# Reading a minibinder's interface with an NlpE-like protein

The binder covers a surface of this NlpE-like protein made of strands and their connecting loops, where hydrophobic side chains lie among charged groups and accessible backbone.

Target sequence: MSKLKIGSLLLFLFLGLNHGFSQTYKFKTTGLSVSVKEGKGKFGDWSELKPVSILVNLDTNKNRIVIYSEVIQLFEIIESLPVEESTTDLVYPFVCKDNNGEDCTLSFITRKKQDNRKQLYVKYEDRVFAYNIVNFE

Starting binder, helical and 72 residues long: MSSLEEKIERYYAKEFKRLKKKHGLSDEDIAEFKQDLVDYAEENGLKEVSYLFILQSAESLYKKVKKKKKRR

The predicted pose of the binder on its target:
């Protein structure tokens, strides 16, 4: 599997097929919710959506995602998984390690049936953070 | 250097040092992070660093939700 092939798909599909060779993609968050695993394996209800305005930078050349929260979260991309497409969703999943070395999967999602709105999921074993995002710049 | 740029630099100085050391980042990487924050703040008309973070971090939200579920 070639990283160049996956990087090209990210460039064309997520950013609206702009044929530039930009290696960074910026978003801003508009909301945050969390789901916490309950007991032995089911994730619970989503928390009340909180308005947040945070810059997110995906750098495919440097294999990192930065969430510029008050404490900056740097995620190292270990592997870009195959793009997942269905009738409802387009998903770009990244296997990452966070600042503390904890494993997580960051997924950039386009909700095709919801006017192509975008989300970023940050999924750990016992918790999932869902950000609503829009393109920035 | 603008007042906002100085505030961002001061606010994040310790964090940038820690990230640089932990992840082997270059000075150019840190300069990029600073510039990203400045650009973001300027585009949103923000004059204070605190307005970049209207709500608590993801970890704080997680802890609140986890505590509520334990009380059941």
């Amino acid at each position: 599997m070639s990283k160049l092939k996956i990087g090209s798909l990210l460039l064309f599909l997520f950013l609206g097929l702009n044929h530039g060779f930009s290696q960074t993609y910026k978003f801003k968050t508009t909301g945050l919710s969390v789901s916490v695993k309950e007991g032995k394996g089911k994730f619970g209800d989503w928390s009340e959506l909180k308005p947040v305005s945070i810059l997110v930078n995906l750098d495919t050349n440097k294999n990192r995602i930065v969430i510029y929260s008050e404490v900056i979260q740097l995620f190292e991309i270990i592997e870009s998984l195959p793009v997942e497409e269905s009738t409802t969703d387009l998903v770009y999943p990244f296997v990452c390690k966070d600042n503390n070395g904890e494993d997580c999967t960051l997924s950039f999602i386009t909700r095709k049936k919801q006017d192509n709105r975008k989300q970023l999921y940050v999924k750990y074993e016992d918790r999932v953070f869902a950000y609503n995002i829009v393109n920035f710049e | 250097m603008s007042s906002l740029e100085e505030k961002i630099e001061r606010y994040y100085a310790k964090e940038f040092k820690r990230l640089k050391k932990k992840h082997g980042l270059s000075d150019e990487d840190i300069a990029e992070f600073k510039q990203d924050l400045v650009d973001y703040a300027e585009e949103n008309g923000l004059k204070e660093v605190s307005y970049l973070f209207i709500l608590q971090s993801a970890e704080s939200l997680y802890k609140k939700v986890k505590k509520k579920k334990k009380r059941r």

Every structure and binding outcome here is computed, with nothing measured. Each round mutates the running best binder, and only improvements carry forward.

## Round 1: leucine in place of Phe33, tyrosine in place of Leu61

Checked in silico, this pair looks like a large downgrade. Phe33 in helix 2 lies against target Arg64, Val66, Tyr68 and Leu74, while Leu61 in helix 4 covers target Leu32, Ser33 and Val34. The variant cannot be placed reliably, and this round cannot apportion the blame.

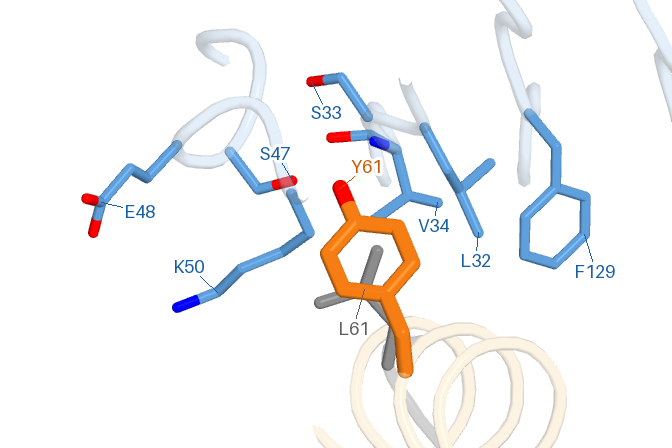
Tyrosine (orange) in place of Leu61 (gray), overlaid on the earlier pose, with target Leu32, Ser33 and Val34 (blue). The close-ups each come from a single predicted structure, whose polar contacts are dashed; the discussion ignores those that don't recur across predictions.

## Round 2: isoleucine in place of Leu37

Against the running best, this variant's predicted binding is judged far worse. Leu37 in helix 2 touches target Tyr68, and isoleucine yields no dependable pose. Its branching near the backbone may suit the helix or the packing poorly.

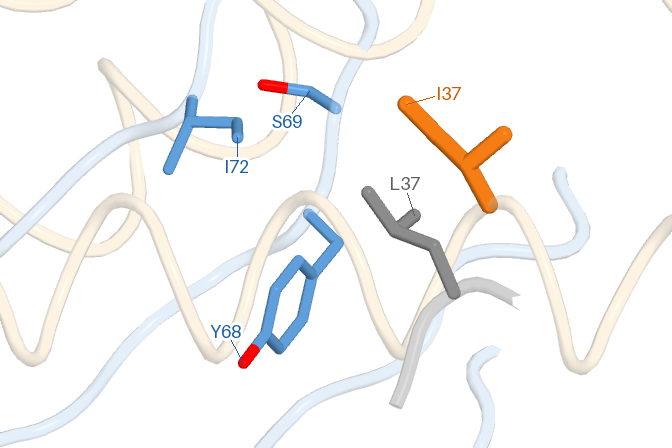
Isoleucine in place of Leu37, overlaid on the earlier pose, with target Tyr68, Ser69 and Ile72.

## Round 3: tyrosine in place of Lys69

With this mutation, modelled binding stays where it was. Lys69 in helix 4 forms a salt bridge with target Glu38. Tyrosine keeps the contact without the charge, suggesting that the bridge is dispensable.

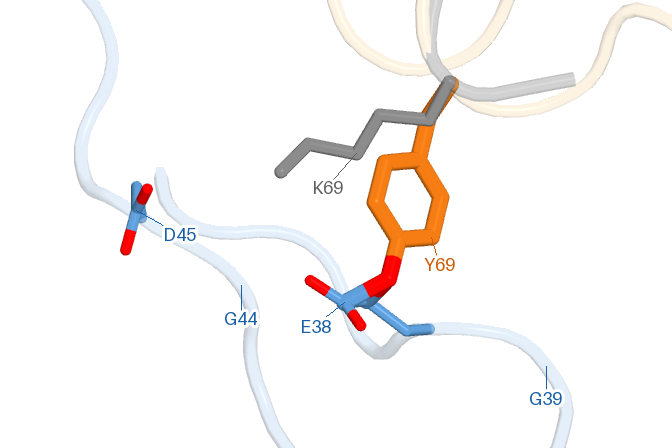
Tyrosine in place of Lys69, with target Glu38 and Asp45.

## Round 4: lysine in place of Phe53

This variant seems, in prediction, to bind more strongly than the running best, and it carries forward. Phe53 in helix 3 rests on target Glu70, whereas lysine finds no lasting partner. Binder Glu15 and Tyr40 gain contacts with target Val71 and Ile54, respectively. Removing a greasy ring from beside a carboxylate may help.

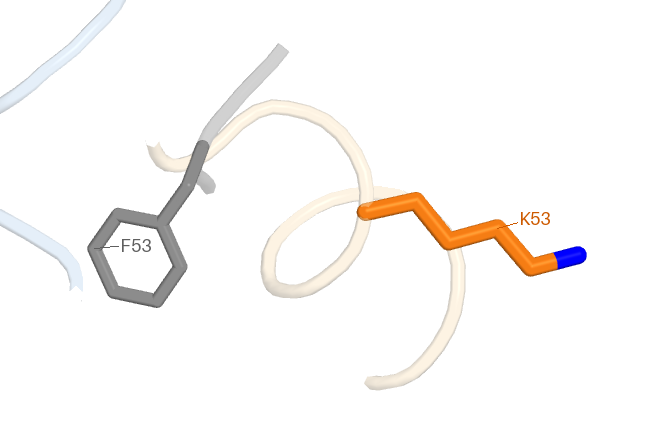
Lysine in place of Phe53, with the old binder overlaid on the new pose and no target residue near enough to draw.

## Round 5: asparagine in place of Leu55

This binder is predicted to outbind the running best, and replaces it. The loop leucine leans on target Ser69 and Glu70. Asparagine hydrogen-bonds to the backbone of target Ser53 and touches target Ile54, while its own backbone bonds to that of target Glu70. A small polar residue plausibly suits this exposed backbone better.

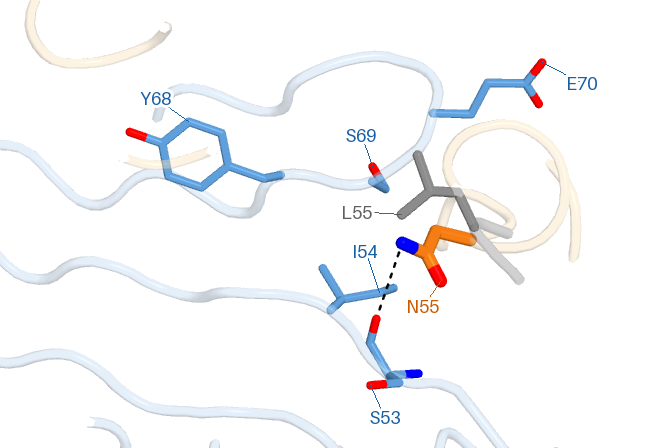
Asparagine in place of Leu55, with target Ser53, Ile54 and Glu70.

## Round 6: tyrosine in place of Leu61

Checked alone in silico, this mutation looks like a severe downgrade. Leucine sits on target Leu32 and Val34, and tyrosine leaves the binding arrangement uncertain, perhaps because its ring is too bulky. This could account for round 1, though it does not clear leucine at binder position 33.

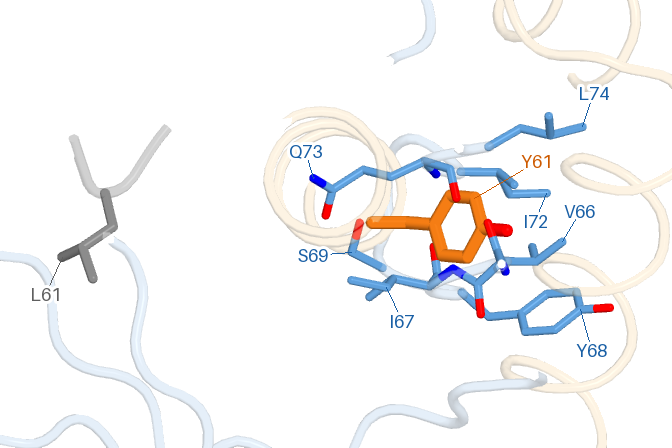
Tyrosine in place of Leu61, overlaid on the earlier pose, with target Val66, Tyr68, Ile72 and Leu74.

## Round 7: glutamine in place of Glu15, isoleucine in place of His23

Compared with the running best, this helix 1 variant is computed to bind better, so both mutations stay. Glu15 only grazes target Val71 and Ile72, while glutamine hydrogen-bonds to the backbone of target Glu70 and Ile72. Isoleucine trades histidine's contacts with target Leu74 and Glu76, including a hydrogen bond, for packing against target Asn99. Binder Lys22 also gains a hydrogen bond to target Asn100. A neutral amide may suit the acidic loop, but neither mutation is tested alone.

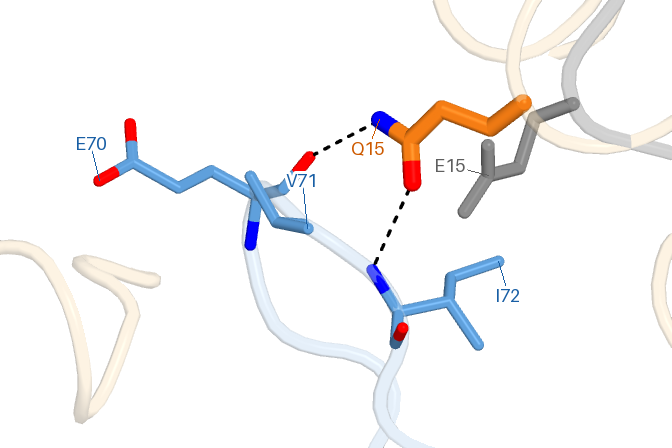
Glutamine in place of Glu15, with target Glu70, Val71 and Ile72.

## Round 8: isoleucine in place of Phe33, tryptophan in place of Asn44

When it comes to this helix 2 pair, predicted binding gets worse. Of phenylalanine's target partners, isoleucine keeps only Tyr68. Tryptophan exchanges a hydrogen bond to target Lys28 for packing against that lysine and target Phe136. Either loss could be responsible.

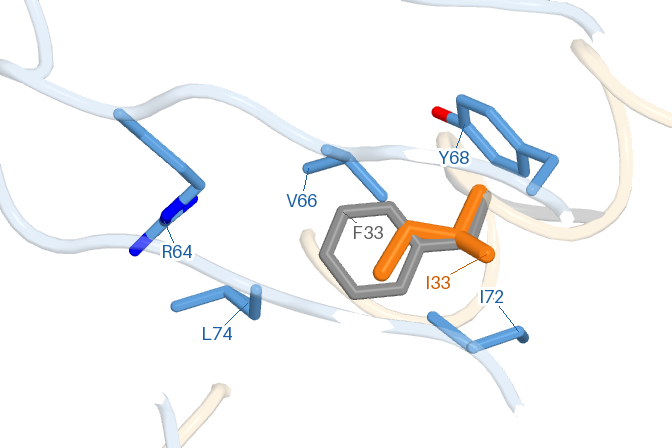
Isoleucine in place of Phe33, with target Arg64, Val66, Tyr68 and Leu74.

## Round 9: leucine in place of Tyr62

The modelled variant seems to bind about as strongly as the running best. In helix 4, leucine retains tyrosine's contacts with target Arg127 and Phe129 but loses Val36. The ring appears optional, although tyrosine stays.

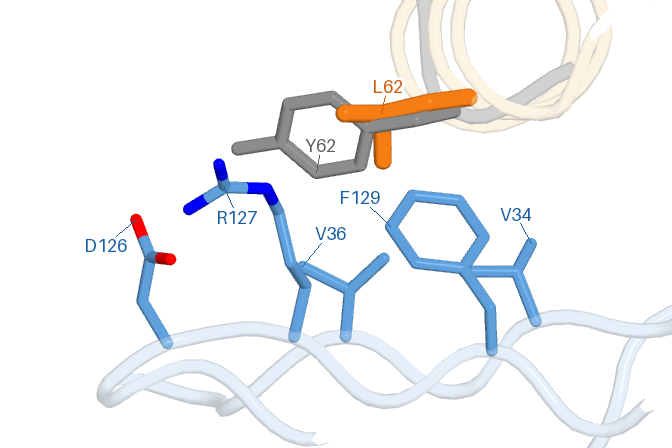
Leucine in place of Tyr62, with target Val36, Arg127 and Phe129.

## Round 10: valine in place of Leu25, tyrosine in place of Lys69

The binder with this pair is expected to match the running best. The shorter loop valine nearly loses leucine's contact with target Leu74. Tyrosine gives up the salt bridge, lies against target Val36 and Glu38, and hydrogen-bonds to the backbone of target Asp45. Given round 3, both mutations may be roughly neutral.

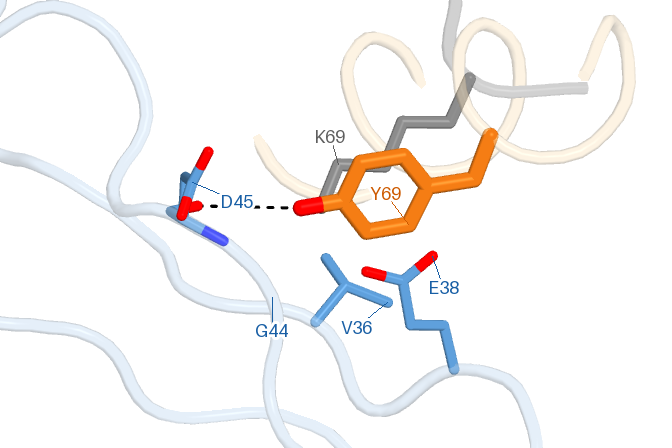
Tyrosine in place of Lys69, with target Val36, Glu38 and Asp45.

## Round 11: arginine in place of Tyr12, glutamate in place of Ile54

An in silico check makes this pair look like a downgrade. In helix 1, arginine preserves tyrosine's contacts with target Ser69 and Ile72 and adds a hydrogen bond to the backbone of target Glu70. In helix 3, glutamate loses isoleucine's packing and backbone pairing with target Ser53, and only brushes target Lys50. That loss is a plausible cause, but it is not isolated.

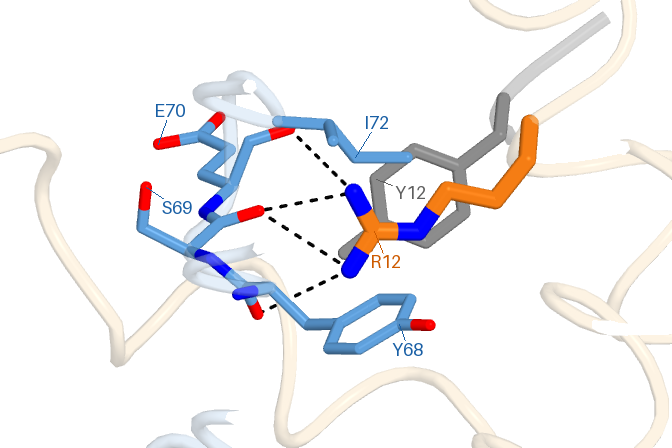
Arginine in place of Tyr12, with target Ser69, Glu70 and Ile72.

## Round 12: histidine in place of Ile23, isoleucine in place of Asn55

Set against the running best, this variant's computed binding is worse. Histidine recovers its hydrogen bond to target Glu76. Isoleucine still touches target Ser69 and Glu70, but loses asparagine's backbone bond to Glu70 and its contact with target Ile54. This agrees with round 5, though histidine may contribute.

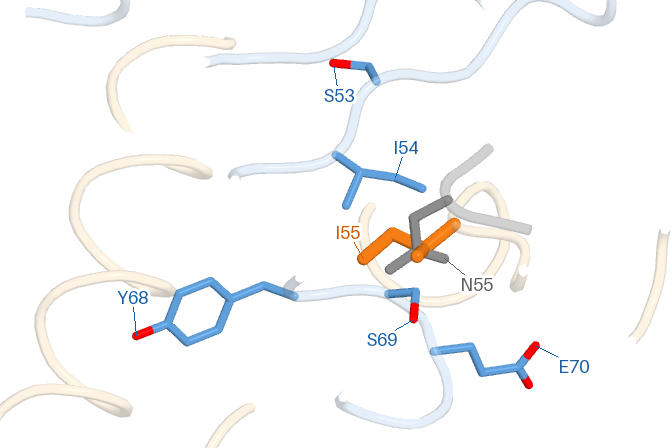
Isoleucine in place of Asn55, with target Ile54, Ser69 and Glu70.

## Round 13: glutamine in place of Lys22, tryptophan in place of Asp29

With these mutations, predicted binding weakens. Lys22 in helix 1 hydrogen-bonds to target Asn99 and Asn100, while glutamine scarcely reaches Asn99. In helix 2, tryptophan touches target Val66 but gives up aspartate's salt bridges to target Lys62 and Arg64. The new packing apparently cannot repay the combined polar losses.

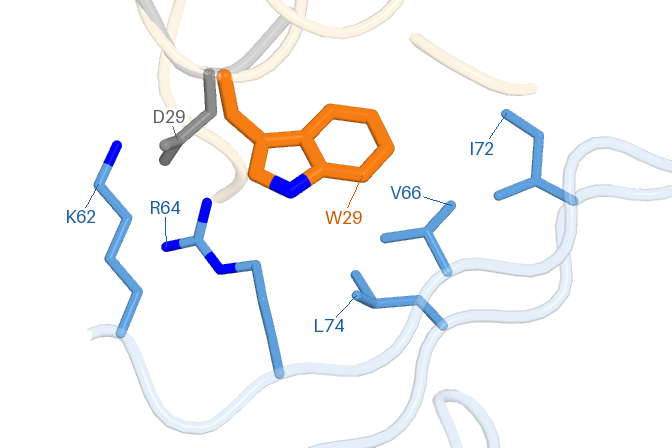
Tryptophan in place of Asp29, with target Lys62, Arg64 and Val66.

## Round 14: phenylalanine in place of Tyr40

In prediction, this variant seems to bind about as tightly as the running best. The helix 2 ring still covers target Lys28, Ser53, Leu55 and Phe136, and adds Ile54. Tyrosine's hydrogen bond to target Ser53 disappears, suggesting that the hydroxyl contributes little.

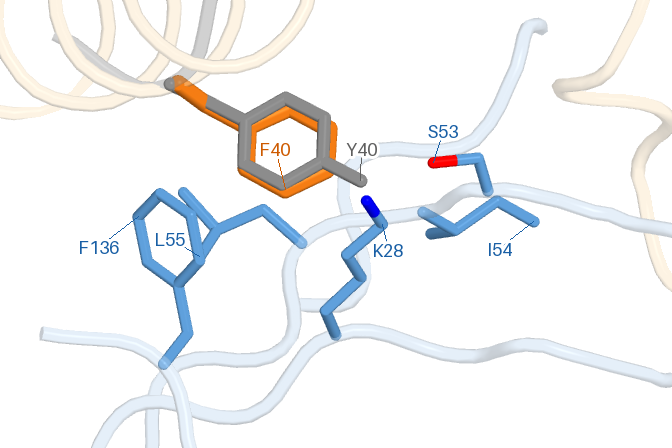
Phenylalanine in place of Tyr40, with target Lys28, Ser53, Leu55 and Phe136.

## Round 15: tryptophan in place of Gln15

This binder is predicted to underperform the running best by a wide margin. Glutamine bonds to the backbone of target Glu70 and Ile72, which a bulky indole probably cannot reproduce. No trustworthy pose emerges, so the new contacts are unknown.

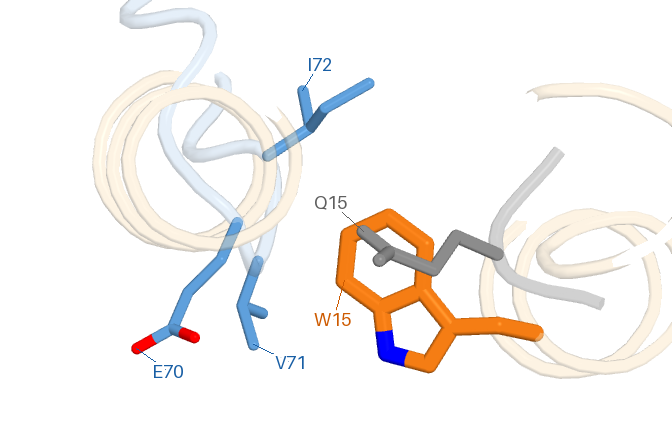
Tryptophan in place of Gln15, overlaid on the earlier pose, with target Glu70, Val71 and Ile72.

## Round 16: glutamate in place of Asp29, leucine in place of Tyr40

Checked computationally, this pair looks like a downgrade. Glutamate preserves the salt bridges to target Lys62 and Arg64. Leucine keeps target Lys28, Leu55 and Phe136 but loses Ser53. Since phenylalanine is tolerated, the missing ring may matter, though the longer acid could also cost something.

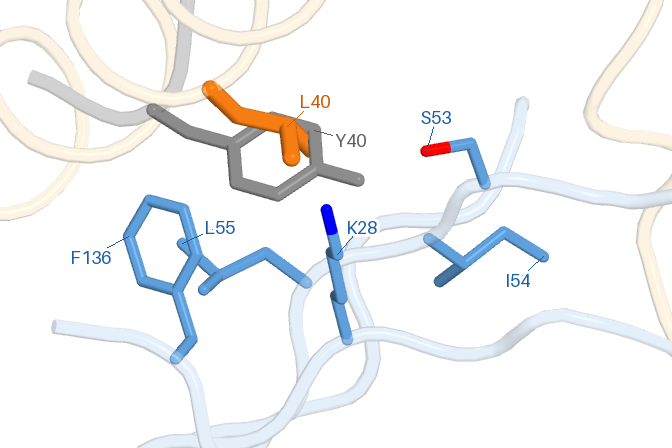
Leucine in place of Tyr40, with target Lys28, Ser53, Leu55 and Phe136.

## Round 17: aspartate in place of Phe33

Against the running best, this variant's modelled binding is judged far worse. Aspartate hydrogen-bonds to target Asn57 and Tyr68 and still touches the latter, but abandons target Arg64, Val66 and Leu74. Binder Asp36 also loses its hold on target Tyr68. Putting a charge on this largely hydrophobic patch probably costs more than the new bonds return.

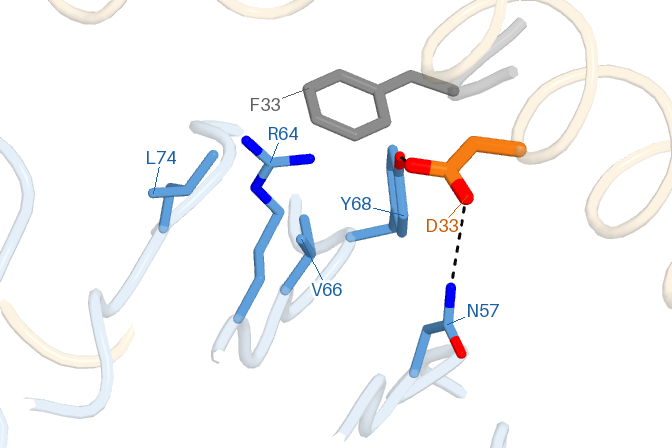
Aspartate in place of Phe33, with target Asn57, Val66, Tyr68 and Leu74.

## What this target wants from a binder

The overall best comes from round 7 and is predicted to bind far better than the start. It carries glutamine in place of Glu15, isoleucine in place of His23, lysine in place of Phe53 and asparagine in place of Leu55.

Its sequence: MSSLEEKIERYYAKQFKRLKKKIGLSDEDIAEFKQDLVDYAEENGLKEVSYLKINQSAESLYKKVKKKKKRR

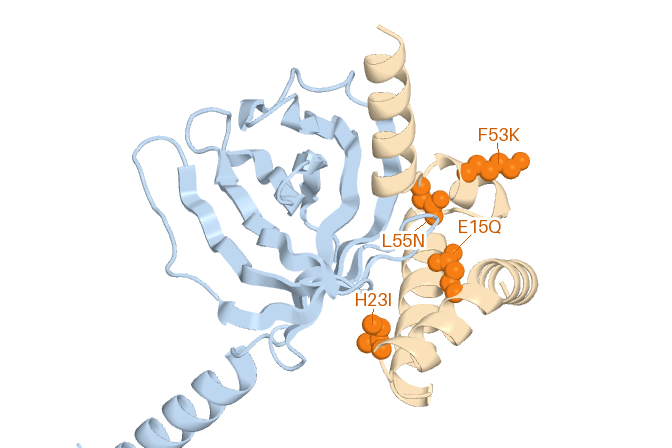
The whole final complex, with the target pale blue, the binder pale orange and the mutated side chains as orange spheres.

The predictions favor well-fitted hydrophobic anchors: binder Phe33 and Leu37 around target Tyr68, an aromatic ring at binder position 40, and binder Leu61 on target Leu32 and Val34. Around the target's Glu70 loop, they favor amides at binder positions 15 and 55, where hydrogen bonds reach the target backbone, and lysine over phenylalanine at 53. Paired mutations give more tentative support for keeping binder Lys22, Asp29 and Ile54, while binder positions 62 and 69 tolerate the replacements tried.

On the binder, the predictions argue against bulky rings at 15 or 61, isoleucine at 37 and aspartate at 33. New contacts alone are a poor guide, so weigh each against the packing or polar bond it displaces.